Engineer: The target is nitroreductase, with this sequence: MPIPRWVTRSNKRFLNPVMLRVATGVGPMAVVRHVGRRSGRTYRTPVFAFAYRASPTEPVRVVLALTYGPDVDWVRNVDAAGEFALERRGEEFRVEDLRRVTGEEGLRLLPGWTSAVLRRTGVDEFRSGRLLRASPATSA

The starting binder is this nanobody, numbered sequentially along its chain and not by an antibody scheme: QVQLVESGGGLVQAGGSLRLSCAASGFTRSPRLMYWYRQAPGKEREWVAAINTGNGNTEYADSVKGRFTISRDNAKNTVYLQMNSLKPEDTAVYYCYVNDFGEYWGQGTQVTVSA

Structure prediction before any mutation:
Amino acid sequence: MPIPRWVTRSNKRFLNPVMLRVATGVGPMAVVRHVGRRSGRTYRTPVFAFAYRASPTEPVRVVLALTYGPDVDWVRNVDAAGEFALERRGEEFRVEDLRRVTGEEGLRLLPGWTSAVLRRTGVDEFRSGRLLRASPATSA
Amino acid sequence: QVQLVESGGGLVQAGGSLRLSCAASGFTRSPRLMYWYRQAPGKEREWVAAINTGNGNTEYADSVKGRFTISRDNAKNTVYLQMNSLKPEDTAVYYCYVNDFGEYWGQGTQVTVSA
């Protein structure tokens, strides 16, 4: 079942440690690690995310479904930074070149079963970004 | 290698001014968001100011609004903190900070404001 349409800040922690383990280990769920616009501190938010290529010769991208719409803190944070880290199935990726995608264009980037679910829940706003394997800067 | 290098700290009398600089290097792309933090003895680091180097938007902690100004020079990949009307409670080590797929801190520069 998709995440409920309206979730308060406290209800966002409904995606607590148990849900985060589910998000990183299964299906379309992934975790966005995003940077707070004011503080620069790291936050984690579960999302629907899917890899795709626009064509066989283009780089891999990820599309994120905005199940709570674009007017939430994590979306504002990634939009401000223009990039973020994505965790999926125990792996970390870098996402950059962030673009807004809406409506049927976004839904068509998804597997048919996923787009059918999201269409029924009224999800029509997405972000697309170039997906790269994480290459963490050195710890020195 | 990723480096953040602060400079411009020192001893100044209350009411005086200092300008801190933070030069960023070694990032594969210029960080869009850059920050100043400070840490007084015996206290946790606290956020002071932020700048979006892409659009110039700035944010400040309430304790420094109207006295401190963060600015940037994107050509030099350098961020500044102009500190005016300094108070003894501004005494701290000031750190430049970037979160670019990990937290990066400069070495810090000491600011001491005498009464």

Analyst: All structures and effects on binding here are computed estimates, with no experimental test behind them.

Engineer: What does Y35L, in the binder's CDR1, do?

Analyst: Predicted binding is weaker. Binder Y35 hydrogen-bonds to the backbone of target G36 and lies against the target's R38, S39 and G40. Leucine has neither the flat ring nor the hydroxyl, so it probably fits this stretch less well, though the mutant cannot be placed reliably enough to tell. The starting design remains the baseline.

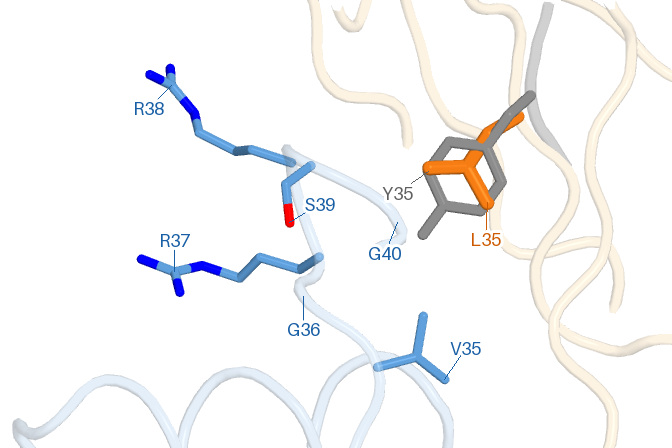
Binder Y35L is shown with the old side chain in gray, the new one in orange and target residues V35 through G40 in blue. Here and below, any dashes link polar atoms that lie close in one sampled model; the text counts only contacts that most of the models share.

Engineer: What about R32Y, also in CDR1?

Analyst: That mutant is less likely to bind, by the model. The arginine rests against A81 in a target helix, while the tyrosine version has no dependable pose. A rigid aromatic ring may be harder to accommodate there than a flexible chain.

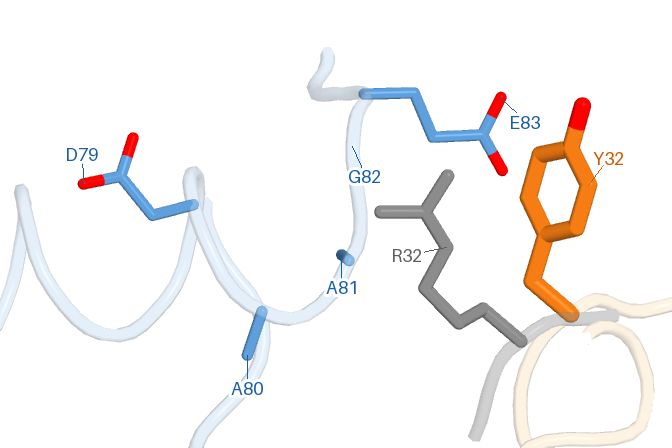
Binder R32Y appears beside target residues D79 through E83.

Engineer: And leucine at that position, R32L?

Analyst: Predicted affinity is about the same. Leucine makes no lasting target contact, and binder Y35 loses its hydrogen bond to target G36 and its packing with R38. In exchange, binder Y97 meets target R41, and binder E103 hydrogen-bonds to the backbone of target T42. These shifts may offset one another. The baseline keeps R32.

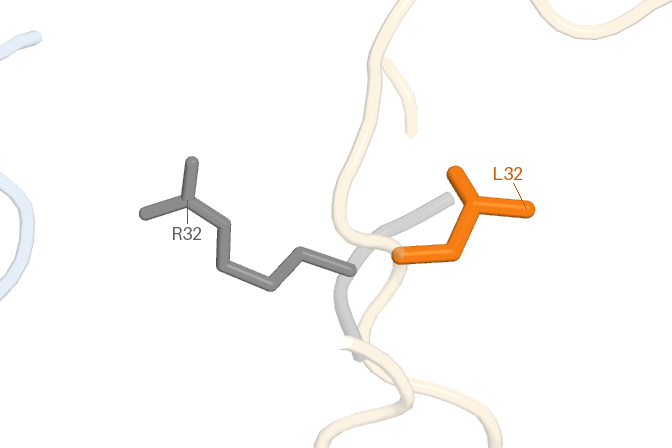
R32L is shown with the old binder laid onto the new pose and no target residue near enough to draw.

Engineer: How does Y97H in CDR3 fare?

Analyst: It is predicted to impair binding. Binder Y97 sits against target G40 and hydrogen-bonds to its backbone. Glycine leaves the main chain accessible, and the shorter histidine may not reach it as well. The mutant's placement is too uncertain to confirm that, and Y97 stays.

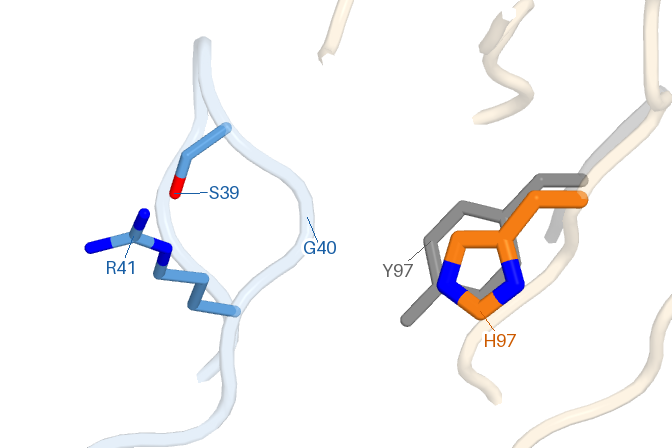
Binder Y97H is drawn with target S39, G40 and R41.

Engineer: What happens with T53L and N57D together in CDR2?

Analyst: Predicted binding is stronger, and this mutant becomes the baseline. Neither position holds a steady contact with the target before or after, so the contacts don't explain the gain, and neither substitution can be credited alone.

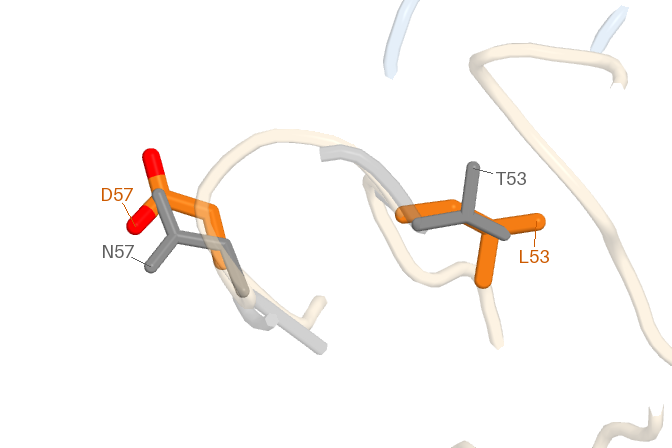
Binder T53L and N57D are shown with no target residue close enough to include.

Engineer: On that baseline, what about N52W in CDR2 with F101T in CDR3?

Analyst: Predicted affinity falls sharply, so neither is kept. In the baseline, binder N52 hydrogen-bonds to the backbone of target A80, and binder F101 lies across target E83, F84, A85 and R94. The mutant has no trustworthy pose. Threonine could leave much of that patch uncovered, and tryptophan could crowd the helix at A80, but their effects can't be separated.

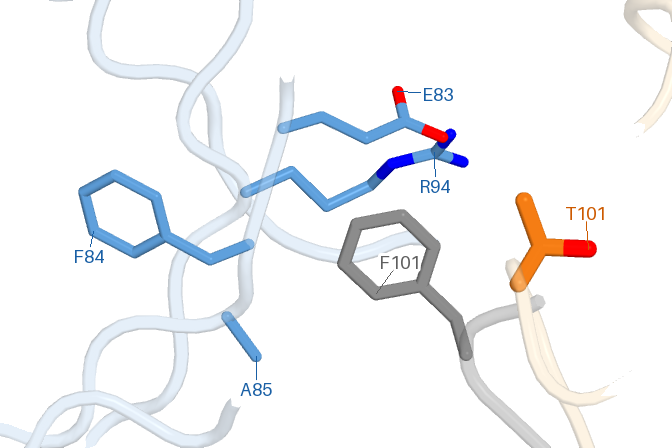
F101T is shown with the mutant laid onto the earlier design's pose, beside target E83, F84, A85 and R94.

Engineer: What comes of pairing L33I in CDR1 with E59Q in CDR2?

Analyst: The pair is predicted to impair binding and is dropped. Binder L33 leans on target A81, whereas isoleucine only grazes target R37. Binder E59 forms a salt bridge with target R38, and glutamine still packs and hydrogen-bonds there but has no charge. The lost packing, the lost salt bridge or both could be responsible.

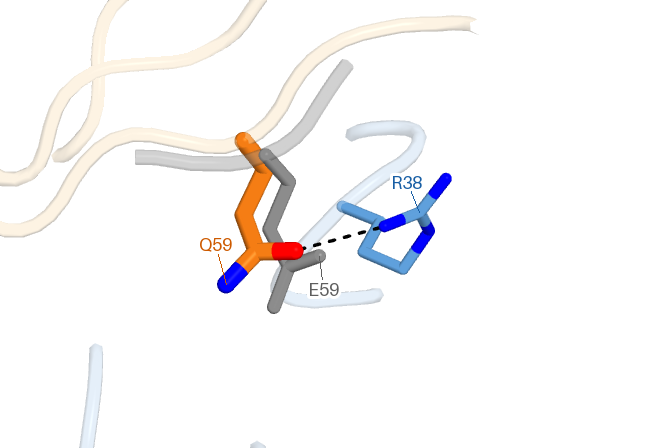
Binder E59Q is shown next to target R38.

Engineer: What does proline do in CDR1, as Y35P?

Analyst: This mutant is far less likely to bind, by the model, and its position on the target is unresolved. Proline cannot reproduce tyrosine's hydrogen bond to target G36 or its broad contact with R38 through G40. It also lacks a backbone NH and restricts the chain, which may distort the nanobody locally. Y35 stays.

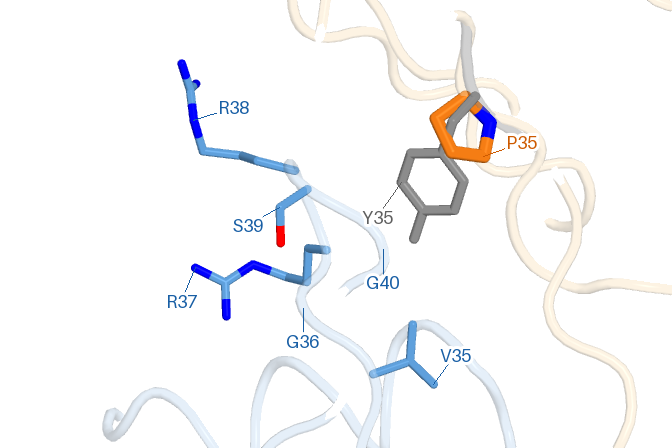
Y35P is shown with the mutant laid onto the earlier design's pose, alongside target V35 through G40.

Engineer: And D100K in CDR3?

Analyst: Predicted binding is much stronger. Binder D100 puts a negative charge near the negative E83 of the target, while lysine packs against E83 and forms a salt bridge with it. Turning repulsion into attraction likely explains the gain, even though binder R29 gives up its own salt bridge to E83. K100 joins L53 and D57 in the baseline.

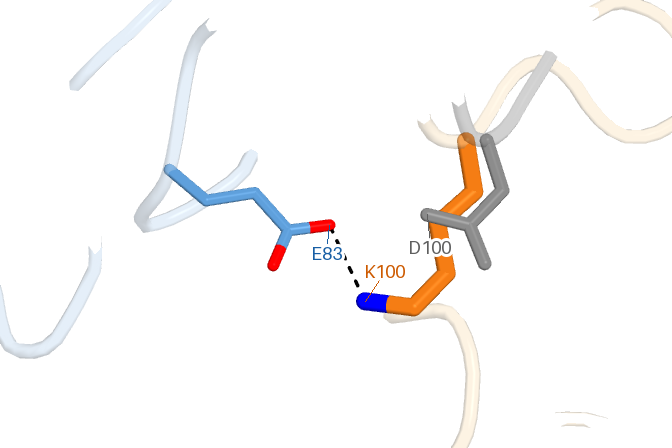
Binder D100K is drawn beside target E83.

Engineer: How about Y35F in CDR1 with N99A in CDR3?

Analyst: Predicted affinity falls. Phenylalanine still covers target R38 through G40 but has no hydroxyl to bond with G36. Alanine keeps N99's contact with target V35 but loses its hydrogen bonds to target T42 and the G40 backbone. Binder L33 gains packing against target A80, apparently too little to compensate. The missing polar groups are a plausible cause, though neither substitution is isolated. The baseline is unchanged.

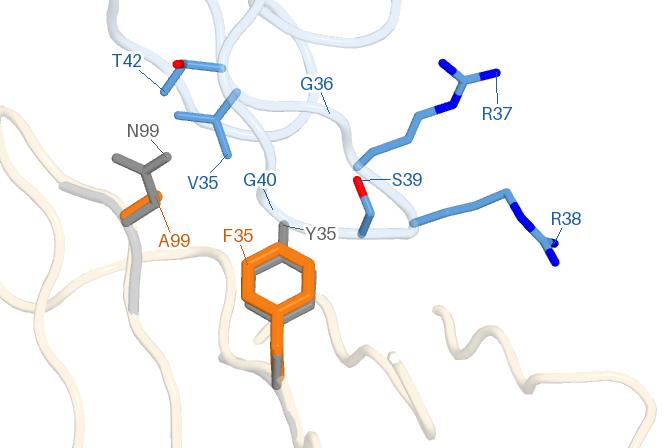
Binder Y35F and N99A appear with target V35 through G40 and T42.

Engineer: What about R32V in CDR1 plus F101W in CDR3?

Analyst: Predicted binding is weaker, so both are set aside. In this baseline, binder R32 touches target A81 and hydrogen-bonds to the backbone of D79, while valine only brushes A80 and A81. Tryptophan covers the same target residues as phenylalanine. Meanwhile, binder N52 loses its bond to target A80, and binder K100 loses its packing on target E83. The hold around the helix seems to loosen, through either substitution or both.

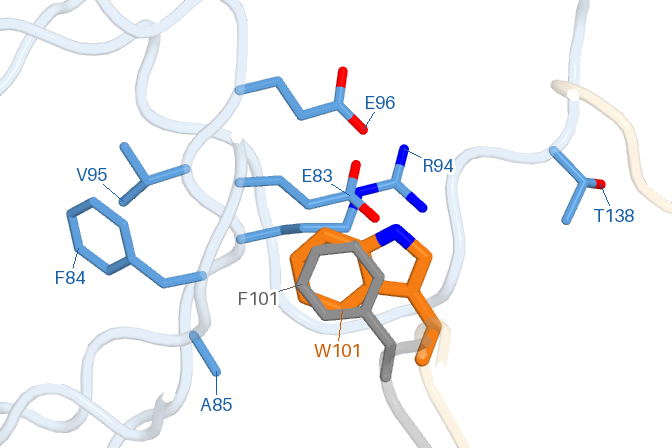
Binder F101W is shown among target residues including E83, F84, A85 and R94.

Engineer: What is the effect of T28V in CDR1?

Analyst: Predicted affinity is essentially unchanged. Neither threonine nor the similarly sized valine makes a persistent target contact, which may be why the swap matters little. T28 is retained.

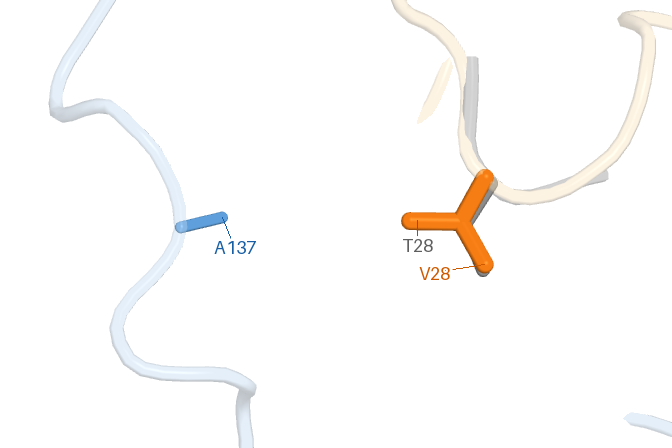
Binder T28V is drawn with target A137.

Engineer: And R32M with Y35S, both in CDR1?

Analyst: They are predicted to impair binding severely and are not carried forward. Methionine keeps the contact with target A81 but loses the hydrogen bond to D79. Serine bonds to the backbone of target R38 in place of G36, and the ring's packing along R38 through G40 disappears. That loss is a reasonable suspect given the other Y35 mutants, although R32M may contribute.

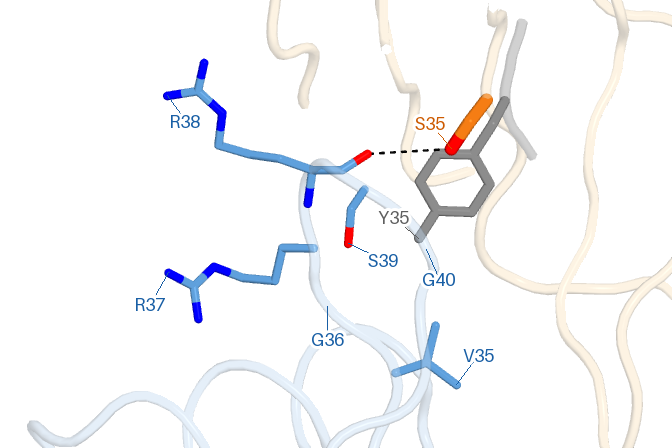
Binder Y35S appears against target V35 through G40.

Engineer: How does N99Y in CDR3 turn out?

Analyst: By the model, it is less likely to bind. Tyrosine packs against target V35 and T42 and hydrogen-bonds to target R33, but asparagine's bonds to T42 and the G40 backbone are gone. The small amide, able to both donate and accept hydrogen bonds, seems better matched to these strand residues. N99 stays.

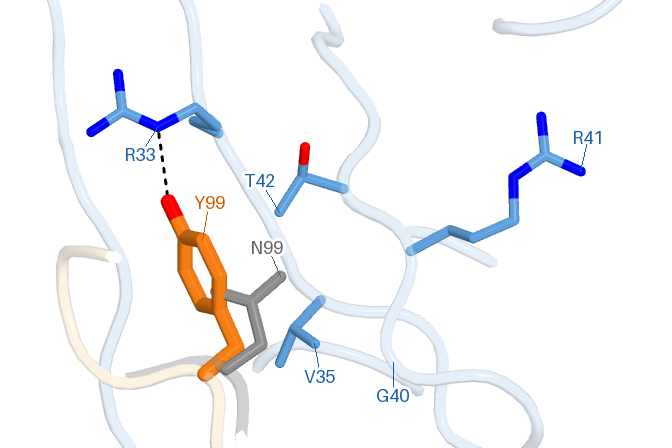
Binder N99Y is shown with target R33, V35, G40, R41 and T42.

Engineer: What does E59D do in CDR2?

Analyst: Predicted binding stays about level. The shorter aspartate preserves the packing and salt bridge with target R38, and binder Y35 adds a hydrogen bond to the backbone of target R37. This suggests that either acid can serve here. The baseline keeps E59.

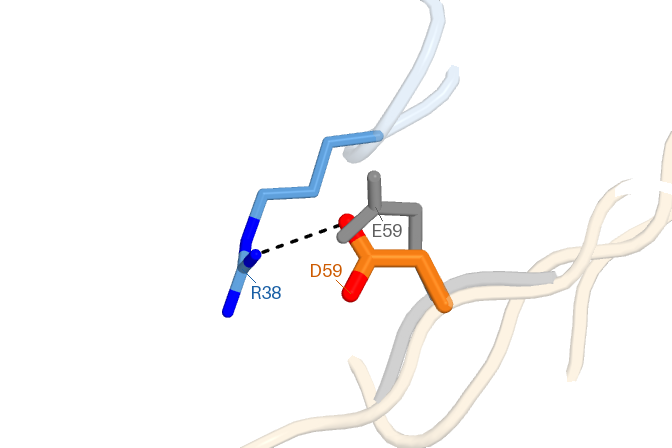
Binder E59D is drawn next to target R38.

Engineer: What about T28L in CDR1 together with N99K in CDR3?

Analyst: Predicted affinity falls steeply. Binder position 28 has no stable target contact either way. Lysine still touches target V35 but loses N99's hydrogen bonds to G40 and T42, and binder Y97 also loses its bond to the G40 backbone. The contacts point toward N99K, though it isn't tested alone.

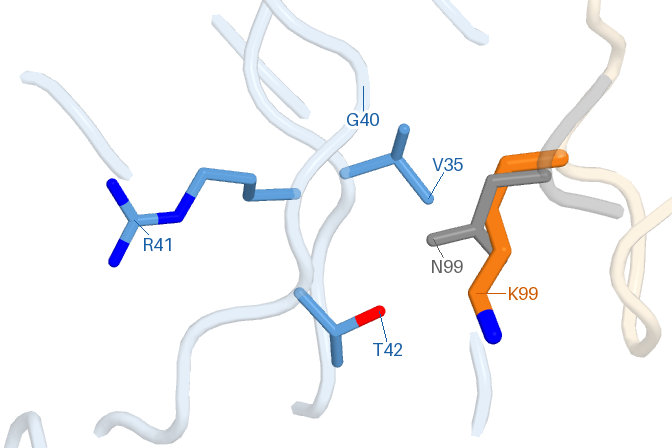
Binder N99K appears with target V35, G40, R41 and T42.

Engineer: Which design comes out best overall?

Analyst: The one carrying T53L, N57D and D100K, whose predicted binding is much stronger than the starting design's, with a confidently modeled interface. Its sequence is: QVQLVESGGGLVQAGGSLRLSCAASGFTRSPRLMYWYRQAPGKEREWVAAINLGNGDTEYADSVKGRFTISRDNAKNTVYLQMNSLKPEDTAVYYCYVNKFGEYWGQGTQVTVSA

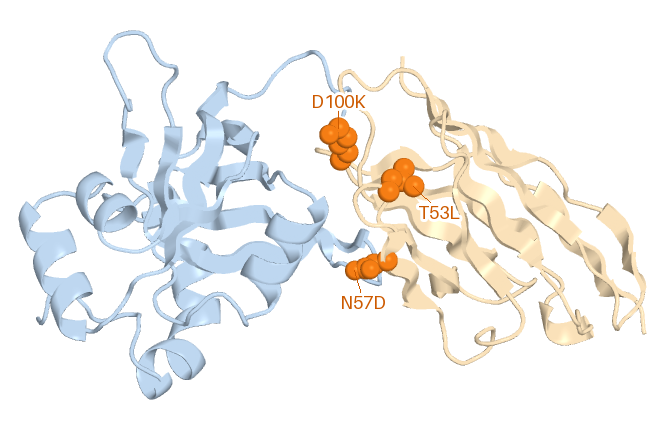
The whole final complex shows the target in pale blue and the binder in pale orange, with the T53L, N57D and D100K side chains as orange spheres.

Engineer: So what does this target want from a binder?

Analyst: Along target V35 through T42, the predictions favor side chains that pack closely and hydrogen-bond to the backbone: tyrosines at binder positions 35 and 97, and asparagine at 99. The binder's framework Y37 and W47 also bond to this stretch, though no mutant probes them.

They also favor complementary charges, with lysine at binder 100 facing target E83 and an acid at binder 59 facing target R38. Binder F101 covers the patch around target F84, A85 and R94, while binder R32, L33 and N52 meet the helix at D79 through A81. The evidence for keeping L33, N52 and F101 comes only from paired substitutions, and L53 and D57 are favored together for reasons the contacts don't reveal.

The predictions argue against a negative charge at binder 100, removing the ring at 35, histidine at 97, tyrosine at 32, and trading the amide at 99 for a side chain that cannot keep its hydrogen bonds.